The target is a MADF domain-containing protein from Acanthoscelides obtectus.

Target sequence: MSASIEWTHGAIEKLIDLYRQKPELWDPKDKTYHIKTKKHDAWTNISLDMGIDVDAVKSKITSLLSSYRREKGKMKKSTGTGKGRSK

Starting binder sequence: EEEEDEDDDDESEEEQLRAAIALFAILIAILEEKIKKAKDPEERKALESSLKIAKQTLATLLKQQ

Structure prediction before any mutation:
């Protein structure tokens, strides 16, 4: 509700590293990848380590992905109107 | 096709792989920036070790496509 969470680069780094350590969340070859309870446990563990609710953790990941895709798209078509009038 | 991702916040394998690739790329960028600013040799060495692990994880994931 209130903006009590500050997503510094340090916090983002920690979040993604915890996510990386939970291959059941992202590696289709992991033996527990198809086990929903393992996925839920993994998110819970990330939440506990971060001290941030699971909903906030997942919301931040969605935000990071949107920003990343937007940045990649900007590089692809950055010759457009990105600068506006700068003469 | 040129369409963006399907409007599916579900757990499709392809979507989860693309998400992981993007997240690990972000992690690598943060670590590289921290390494450029690191002044303590021991801190720099730890950051470089973390960067190596992140790059290895990303490389493994890219091979699964």
């Amino acid at each position: 509700m209130s903006a009590s969470i500050e997503w510094t680069h340090g916090a983002i780094e920690k979040l993604i590293d915890l996510y990386r350590q939970k291959p059941e969340l992202w590696d289709p070859k992991d033996k527990t990848y198809h086990i929903k309870t393992k996925k839920h446990d993994a998110w819970t563990n990330i939440s506990l380590d971060m001290g941030i609710d699971v909903d906030a953790v997942k919301s931040k990941i969605t935000s990071l992905l949107s920003s990343y895709r937007r940045e990649k798209g900007k590089m692809k078509k950055s010759t457009g109107t990105g600068k506006g009038r700068s003469k | 096709e040129e369409e963006e991702d399907e409007d599916d916040d579900d757990e499709s394998e392809e979507e989860q792989l693309r998400a992981a690739i993007a997240l690990f790329a972000i992690l690598i960028a943060i670590l590289e920036e921290k390494i450029k600013k690191a002044k303590d040799p021991e801190e720099r060495k730890a950051l470089e070790s973390s960067l190596k692990i992140a790059k290895q994880t990303l490389a493994t994931l890219l091979k699964q496509q």

Every structure and outcome described here is a computational prediction, not a measurement.

## Design 1

D5E/I30P ranks far lower than the starting binder, which remains the current lead. Binder I30, in the first helix, packs against target H9 and I12; proline meets target E13 instead, and the pose shifts. Proline probably disrupts the helix, whereas loop position 5 makes no lasting contact either way.

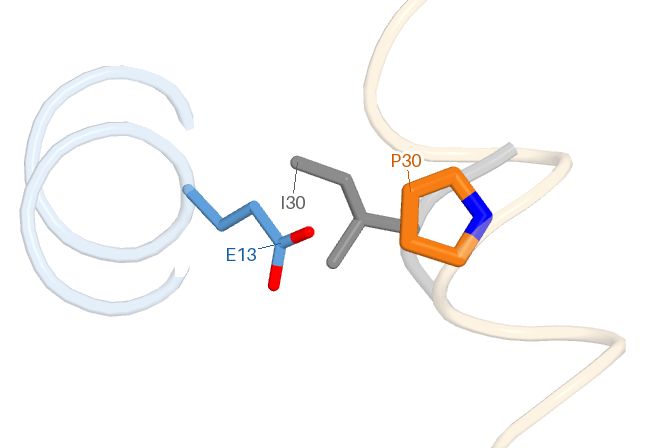
I30P near target E13, with the old binder overlaid on the new pose (old side chain gray, new orange, target residues blue). Dashes in these pictures mark polar contacts in a single prediction; the text goes by what most predictions agree on, which may be fewer bonds.

## Design 2

Q16S/A22E/A25T ranks higher and becomes the current lead. Serine 16 gives up glutamine's hydrogen bond to target K39, keeps the one to Y33 and adds packing against W26. Binder positions 22 and 25 still rest on target Y68, and E22 now forms a salt bridge with target R69. That charge pairing plausibly helps, although no substitution is tested alone.

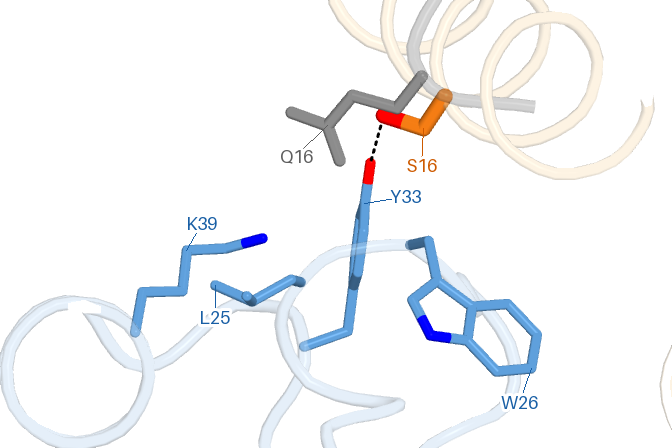
Q16S with target L25, W26, Y33 and K39.

## Design 3

E15Q/R18K/L23S ranks far worse, and no reliable binding arrangement emerges. In the lead, binder L23 fills a hydrophobic patch formed by target I16, Y19, I61, L64 and L65, which a small, polar serine is unlikely to cover. E15Q also removes a charge that pairs with target R69, while R18K keeps a positive one beside it.

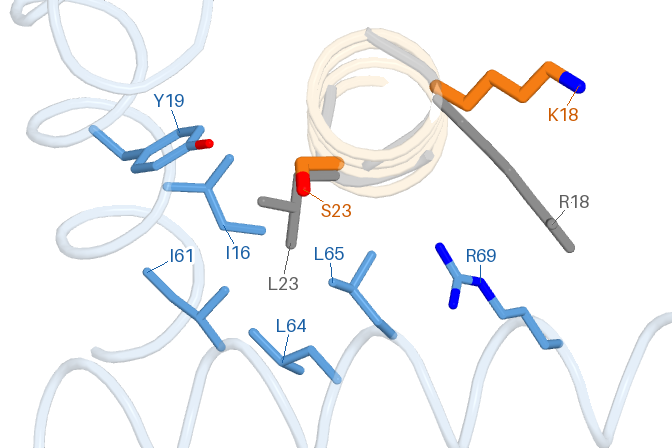
L23S and R18K placed on the lead's pose, with target I16, Y19, I61, L64, L65 and R69.

## Design 4

With L17Y/F24Y/I30Y, the binder ranks far lower. Position 17 still touches target P28, but tyrosine 24 loses phenylalanine's packing against target I16, Y19 and W26, engaging only R20, to which it hydrogen-bonds. Tyrosine 30 leaves target H9 and I12 for E13. The added bulk and hydroxyl groups seem to suit these nonpolar contacts poorly.

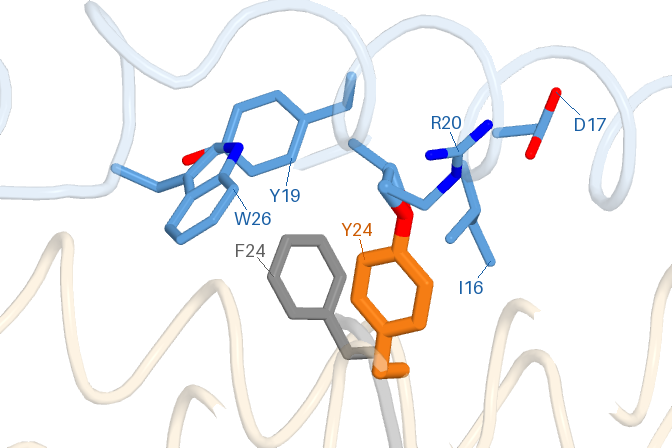
F24Y with target I16, D17, Y19, R20 and W26.

## Design 5

E13R/E22K/A54S ranks worse than the current lead. Lysine 22 packs against target L65 and Y68 but cannot keep the salt bridge to R69, a likely cost of reversing the charge. Binder R13 retains target P28 while losing Y33 and H34. Position 54, in the second helix, only grazes target R20 in either form.

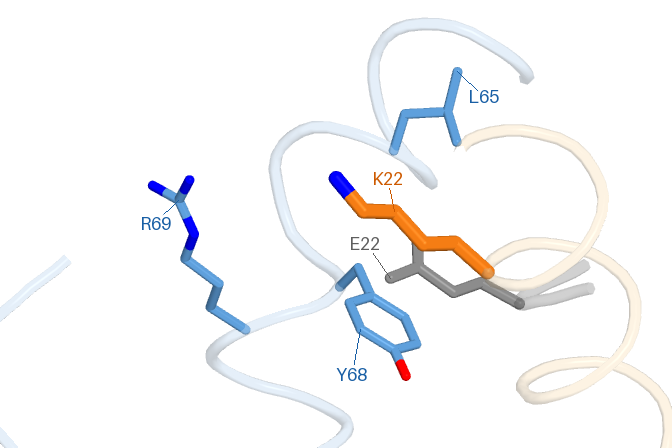
E22K with target L65, Y68 and R69.

## Design 6

E22R/L23E/K34Q ranks far lower, and its placement on the target is uncertain. Glutamate 23 would bury a charge in the hydrophobic patch, which is usually costly. The other substitutions remove the charges that pair binder E22 with target R69 and binder K34 with target E13, so several causes are possible.

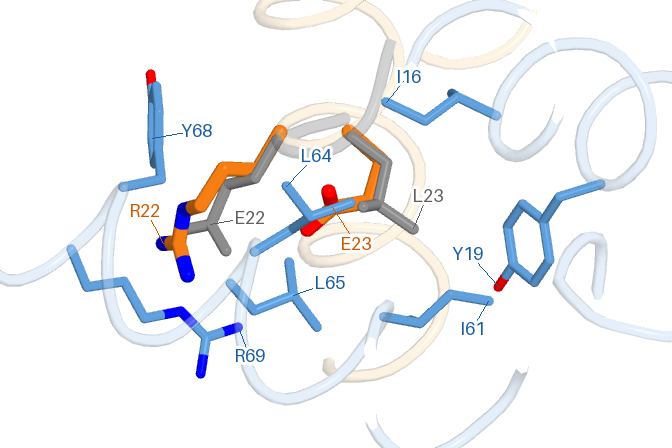
L23E and E22R placed on the lead's pose, with target I16, Y19, I61, L64, L65, Y68 and R69.

## Design 7

E13D/A20T/L61F ranks about level and is not carried forward. The shorter binder D13 loses target P28, Y33 and H34, and binder S16 also parts from Y33. Positions 20 and 61 still pack against target W26. The lost contacts may be dispensable, or the larger side chains may compensate.

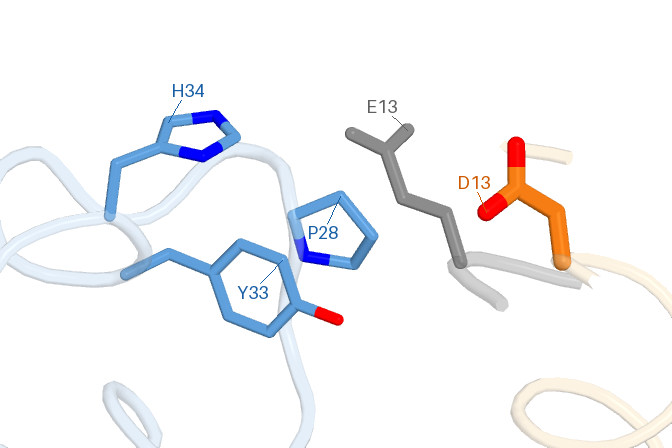
E13D with target P28, Y33 and H34.

## Design 8

E22D/F24V/L61W ranks far below the current lead. Aspartate 22 preserves the salt bridge to target R69, and tryptophan 61 adds target R20 to its W26 contact. Valine 24, however, loses target Y19 and W26 and only skims I16 and R20. Losing the phenyl ring is the likeliest explanation.

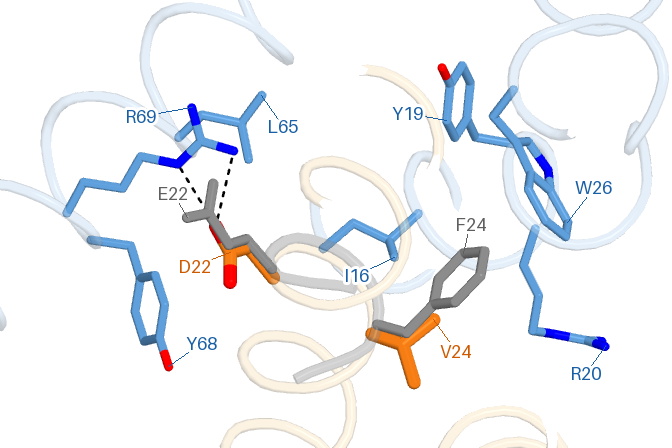
E22D and F24V with target I16, Y19, R20, W26, L65, Y68 and R69.

## Design 9

The binder carrying E13M/S16W/R18E ranks lower. Tryptophan 16 trades serine's contacts with target W26 and Y33 for Y19 and W43, perhaps because it cannot fit the same space. Methionine 13 loses the hydrogen bond to target H34. R18E removes a like charge near target R69 but makes no steady contact, and binder E15's salt bridge to R69 disappears.

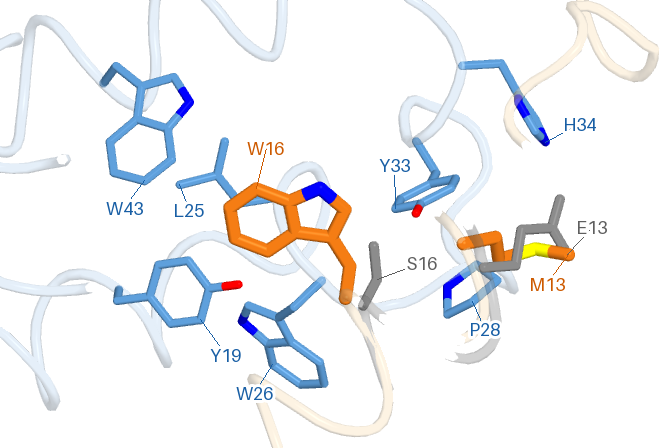
S16W and E13M with target Y19, L25, W26, P28, Y33, H34 and W43.

## Design 10

A19T/T57S ranks about the same, leaving the lead unchanged. Threonine 19 rests on target L65, as alanine does. Serine 57 keeps threonine's hydrogen bond to target R20 but, lacking the methyl group, no longer reaches W26.

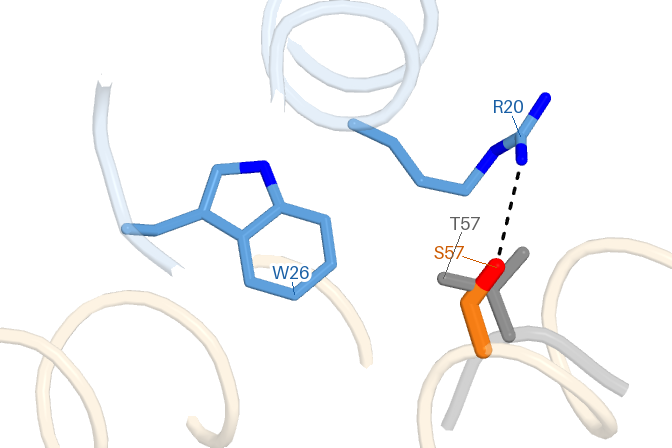
T57S with target R20 and W26.

## Design 11

E13D/L23F/K34M ranks far worse and finds no dependable pose. Phenylalanine 23 is hydrophobic, but its rigid ring may not fit leucine's space. K34M also removes the charge that pairs with target E13. E13D is the less likely cause, since design 7 tolerates it.

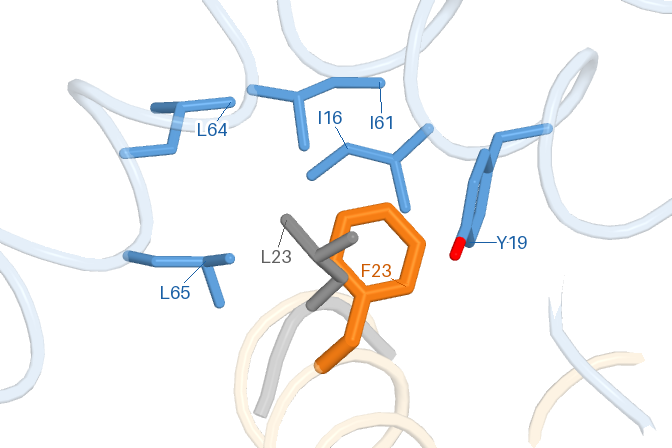
L23F placed on the lead's pose, with target I16, Y19, I61, L64 and L65.

## Design 12

S12A/K34H ranks better and takes over as the current lead. Histidine 34 replaces lysine's salt bridge to target E13 with a hydrogen bond. Position 12 only brushes target Y33 before and after, but binder S16 gains a hydrogen bond to the backbone of target W26, while binder E13 loses its bond to target H34. The contacts do not settle which substitution helps.

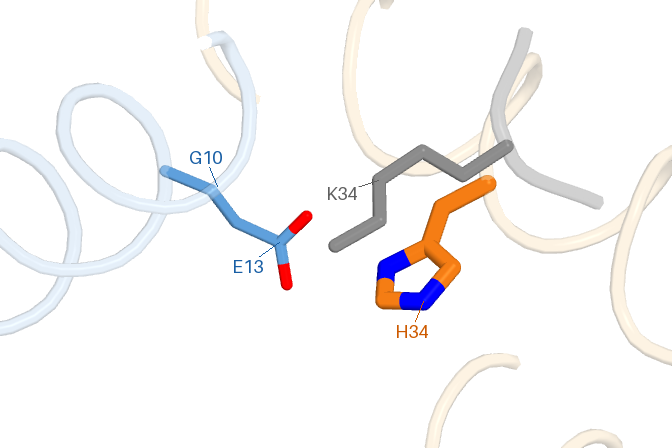
K34H with target G10 and E13.

## Design 13

I53R/T57S/T60K, all in the second helix, ranks higher and is the new lead. Lysine 60 forms a salt bridge with target D27, where threonine has no stable partner. Serine 57 hydrogen-bonds to target R20 and leaves W26. Arginine 53 brings a like charge close to R20, which isoleucine only grazes. Since T57S appears in the neutral design 10, the new salt bridge is the most plausible benefit.

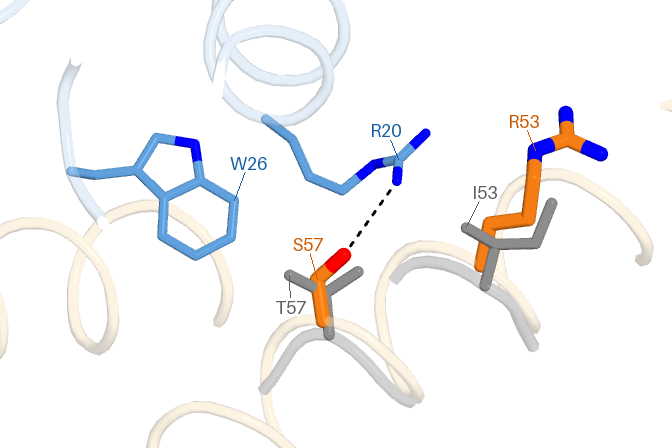
T57S and I53R with target R20 and W26.

## Design 14

S16A/H34R/A38T ranks worse. Without a hydroxyl group, alanine 16 loses the hydrogen bonds to target Y33 and the W26 backbone, which probably accounts for the decline. Arginine 34 restores a salt bridge to target E13, and loop position 38 stays clear of the target.

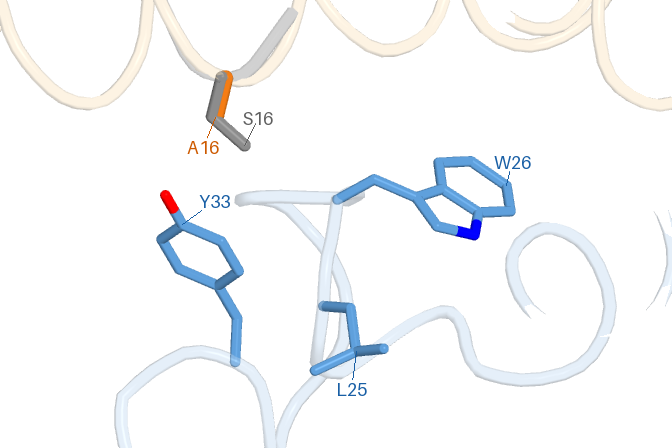
S16A with target L25, W26 and Y33.

## Design 15

E15R/I30L/K39T ranks roughly even and is not adopted. Leucine 30 reproduces isoleucine's packing against target H9, I12 and E13. Binder positions 15 and 18 both lose target R69, suggesting that the E15 salt bridge is not essential. Loop position 39 has no steady partner in either form.

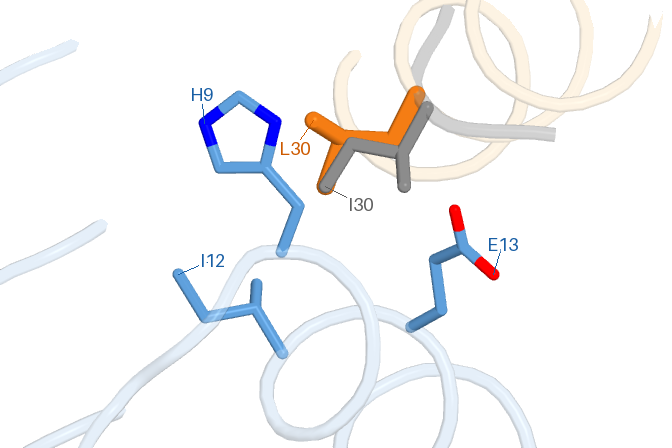
I30L with target H9, I12 and E13.

## Design 16

L23I/I30N/E33Q ranks below the current lead. Isoleucine 23 keeps most of the hydrophobic patch but misses target L64. The polar asparagine 30 loses target H9 and I12, and glutamine 33 drops glutamate's hydrogen bond to H9. Any of these losses may contribute.

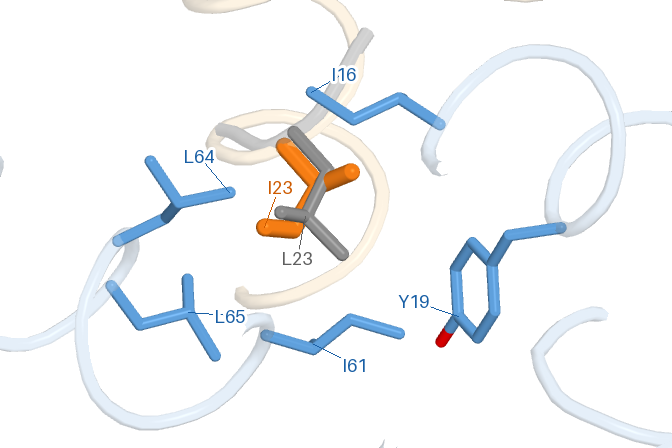
L23I with target I16, Y19, I61, L64 and L65.

## Design 17

With E13M/L23P/Q64W, the design ranks far lower. Proline 23 retains only target L65 from the patch, and the pose shifts, probably because proline distorts the helix. Tryptophan 64 stays against target K29 but loses glutamine's hydrogen bond to D27. Position 13 still meets target P28.

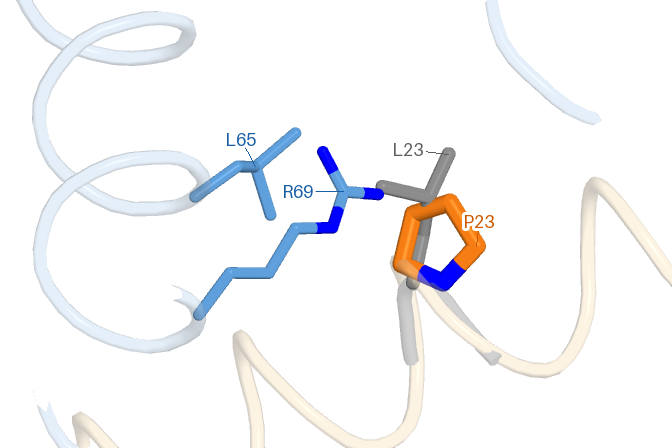
L23P near target L65 and R69, with the old binder overlaid on the new pose.

## Design 18

E13A/A19T ranks lower. Binder positions 13 and 19 keep their respective contacts with target P28 and L65, but binder R18 loses packing against target R69, E22 against L65, and L23 against I16. The helix may sit slightly differently, though the contacts offer no clear cause.

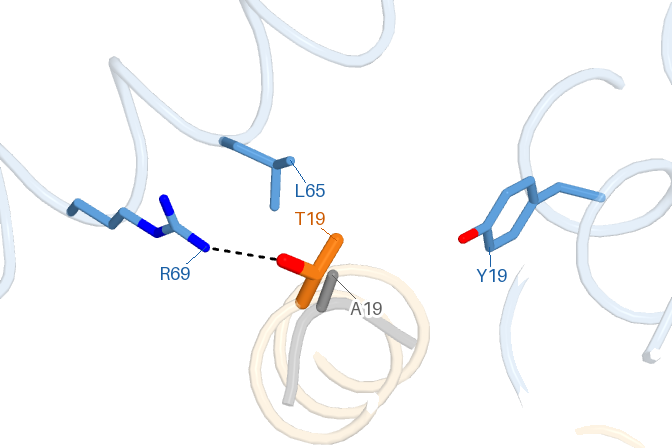
A19T with target Y19, L65 and R69.

## Final design

Design 13 is the best overall. It carries S12A/Q16S/A22E/A25T/K34H/I53R/T57S/T60K, ranks far higher than the starting binder and has a confidently predicted interface.

Final sequence: EEEEDEDDDDEAEEESLRAAIELFTILIAILEEHIKKAKDPEERKALESSLKRAKQSLAKLLKQQ

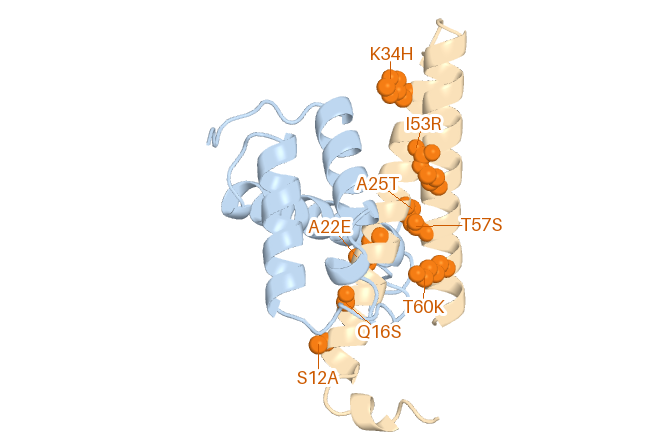
The final complex, with the target pale blue, the binder pale orange and side chains that differ from the start as orange spheres.

The predictions favor a hydrophobic face on the binder's first helix: leucine at 23 against target I16, Y19, I61, L64 and L65, phenylalanine at 24 against Y19, R20 and W26, and isoleucine or leucine at 30 against H9 and I12. Binder I26 and L27 extend this face but are never varied.

Around it, they favor serine at 16 for target W26 and Y33, glutamate at 22 for R69, histidine at 34 for E13, and lysine at 60 for D27. Because substitutions come in groups, each preference is an inference.

They disfavor proline in the binding helix, polar or aromatic replacements at 23 and 30, tyrosine or valine at 24, alanine or tryptophan at 16, and a positive charge at 22. Every design that alters binder L23 ranks worse.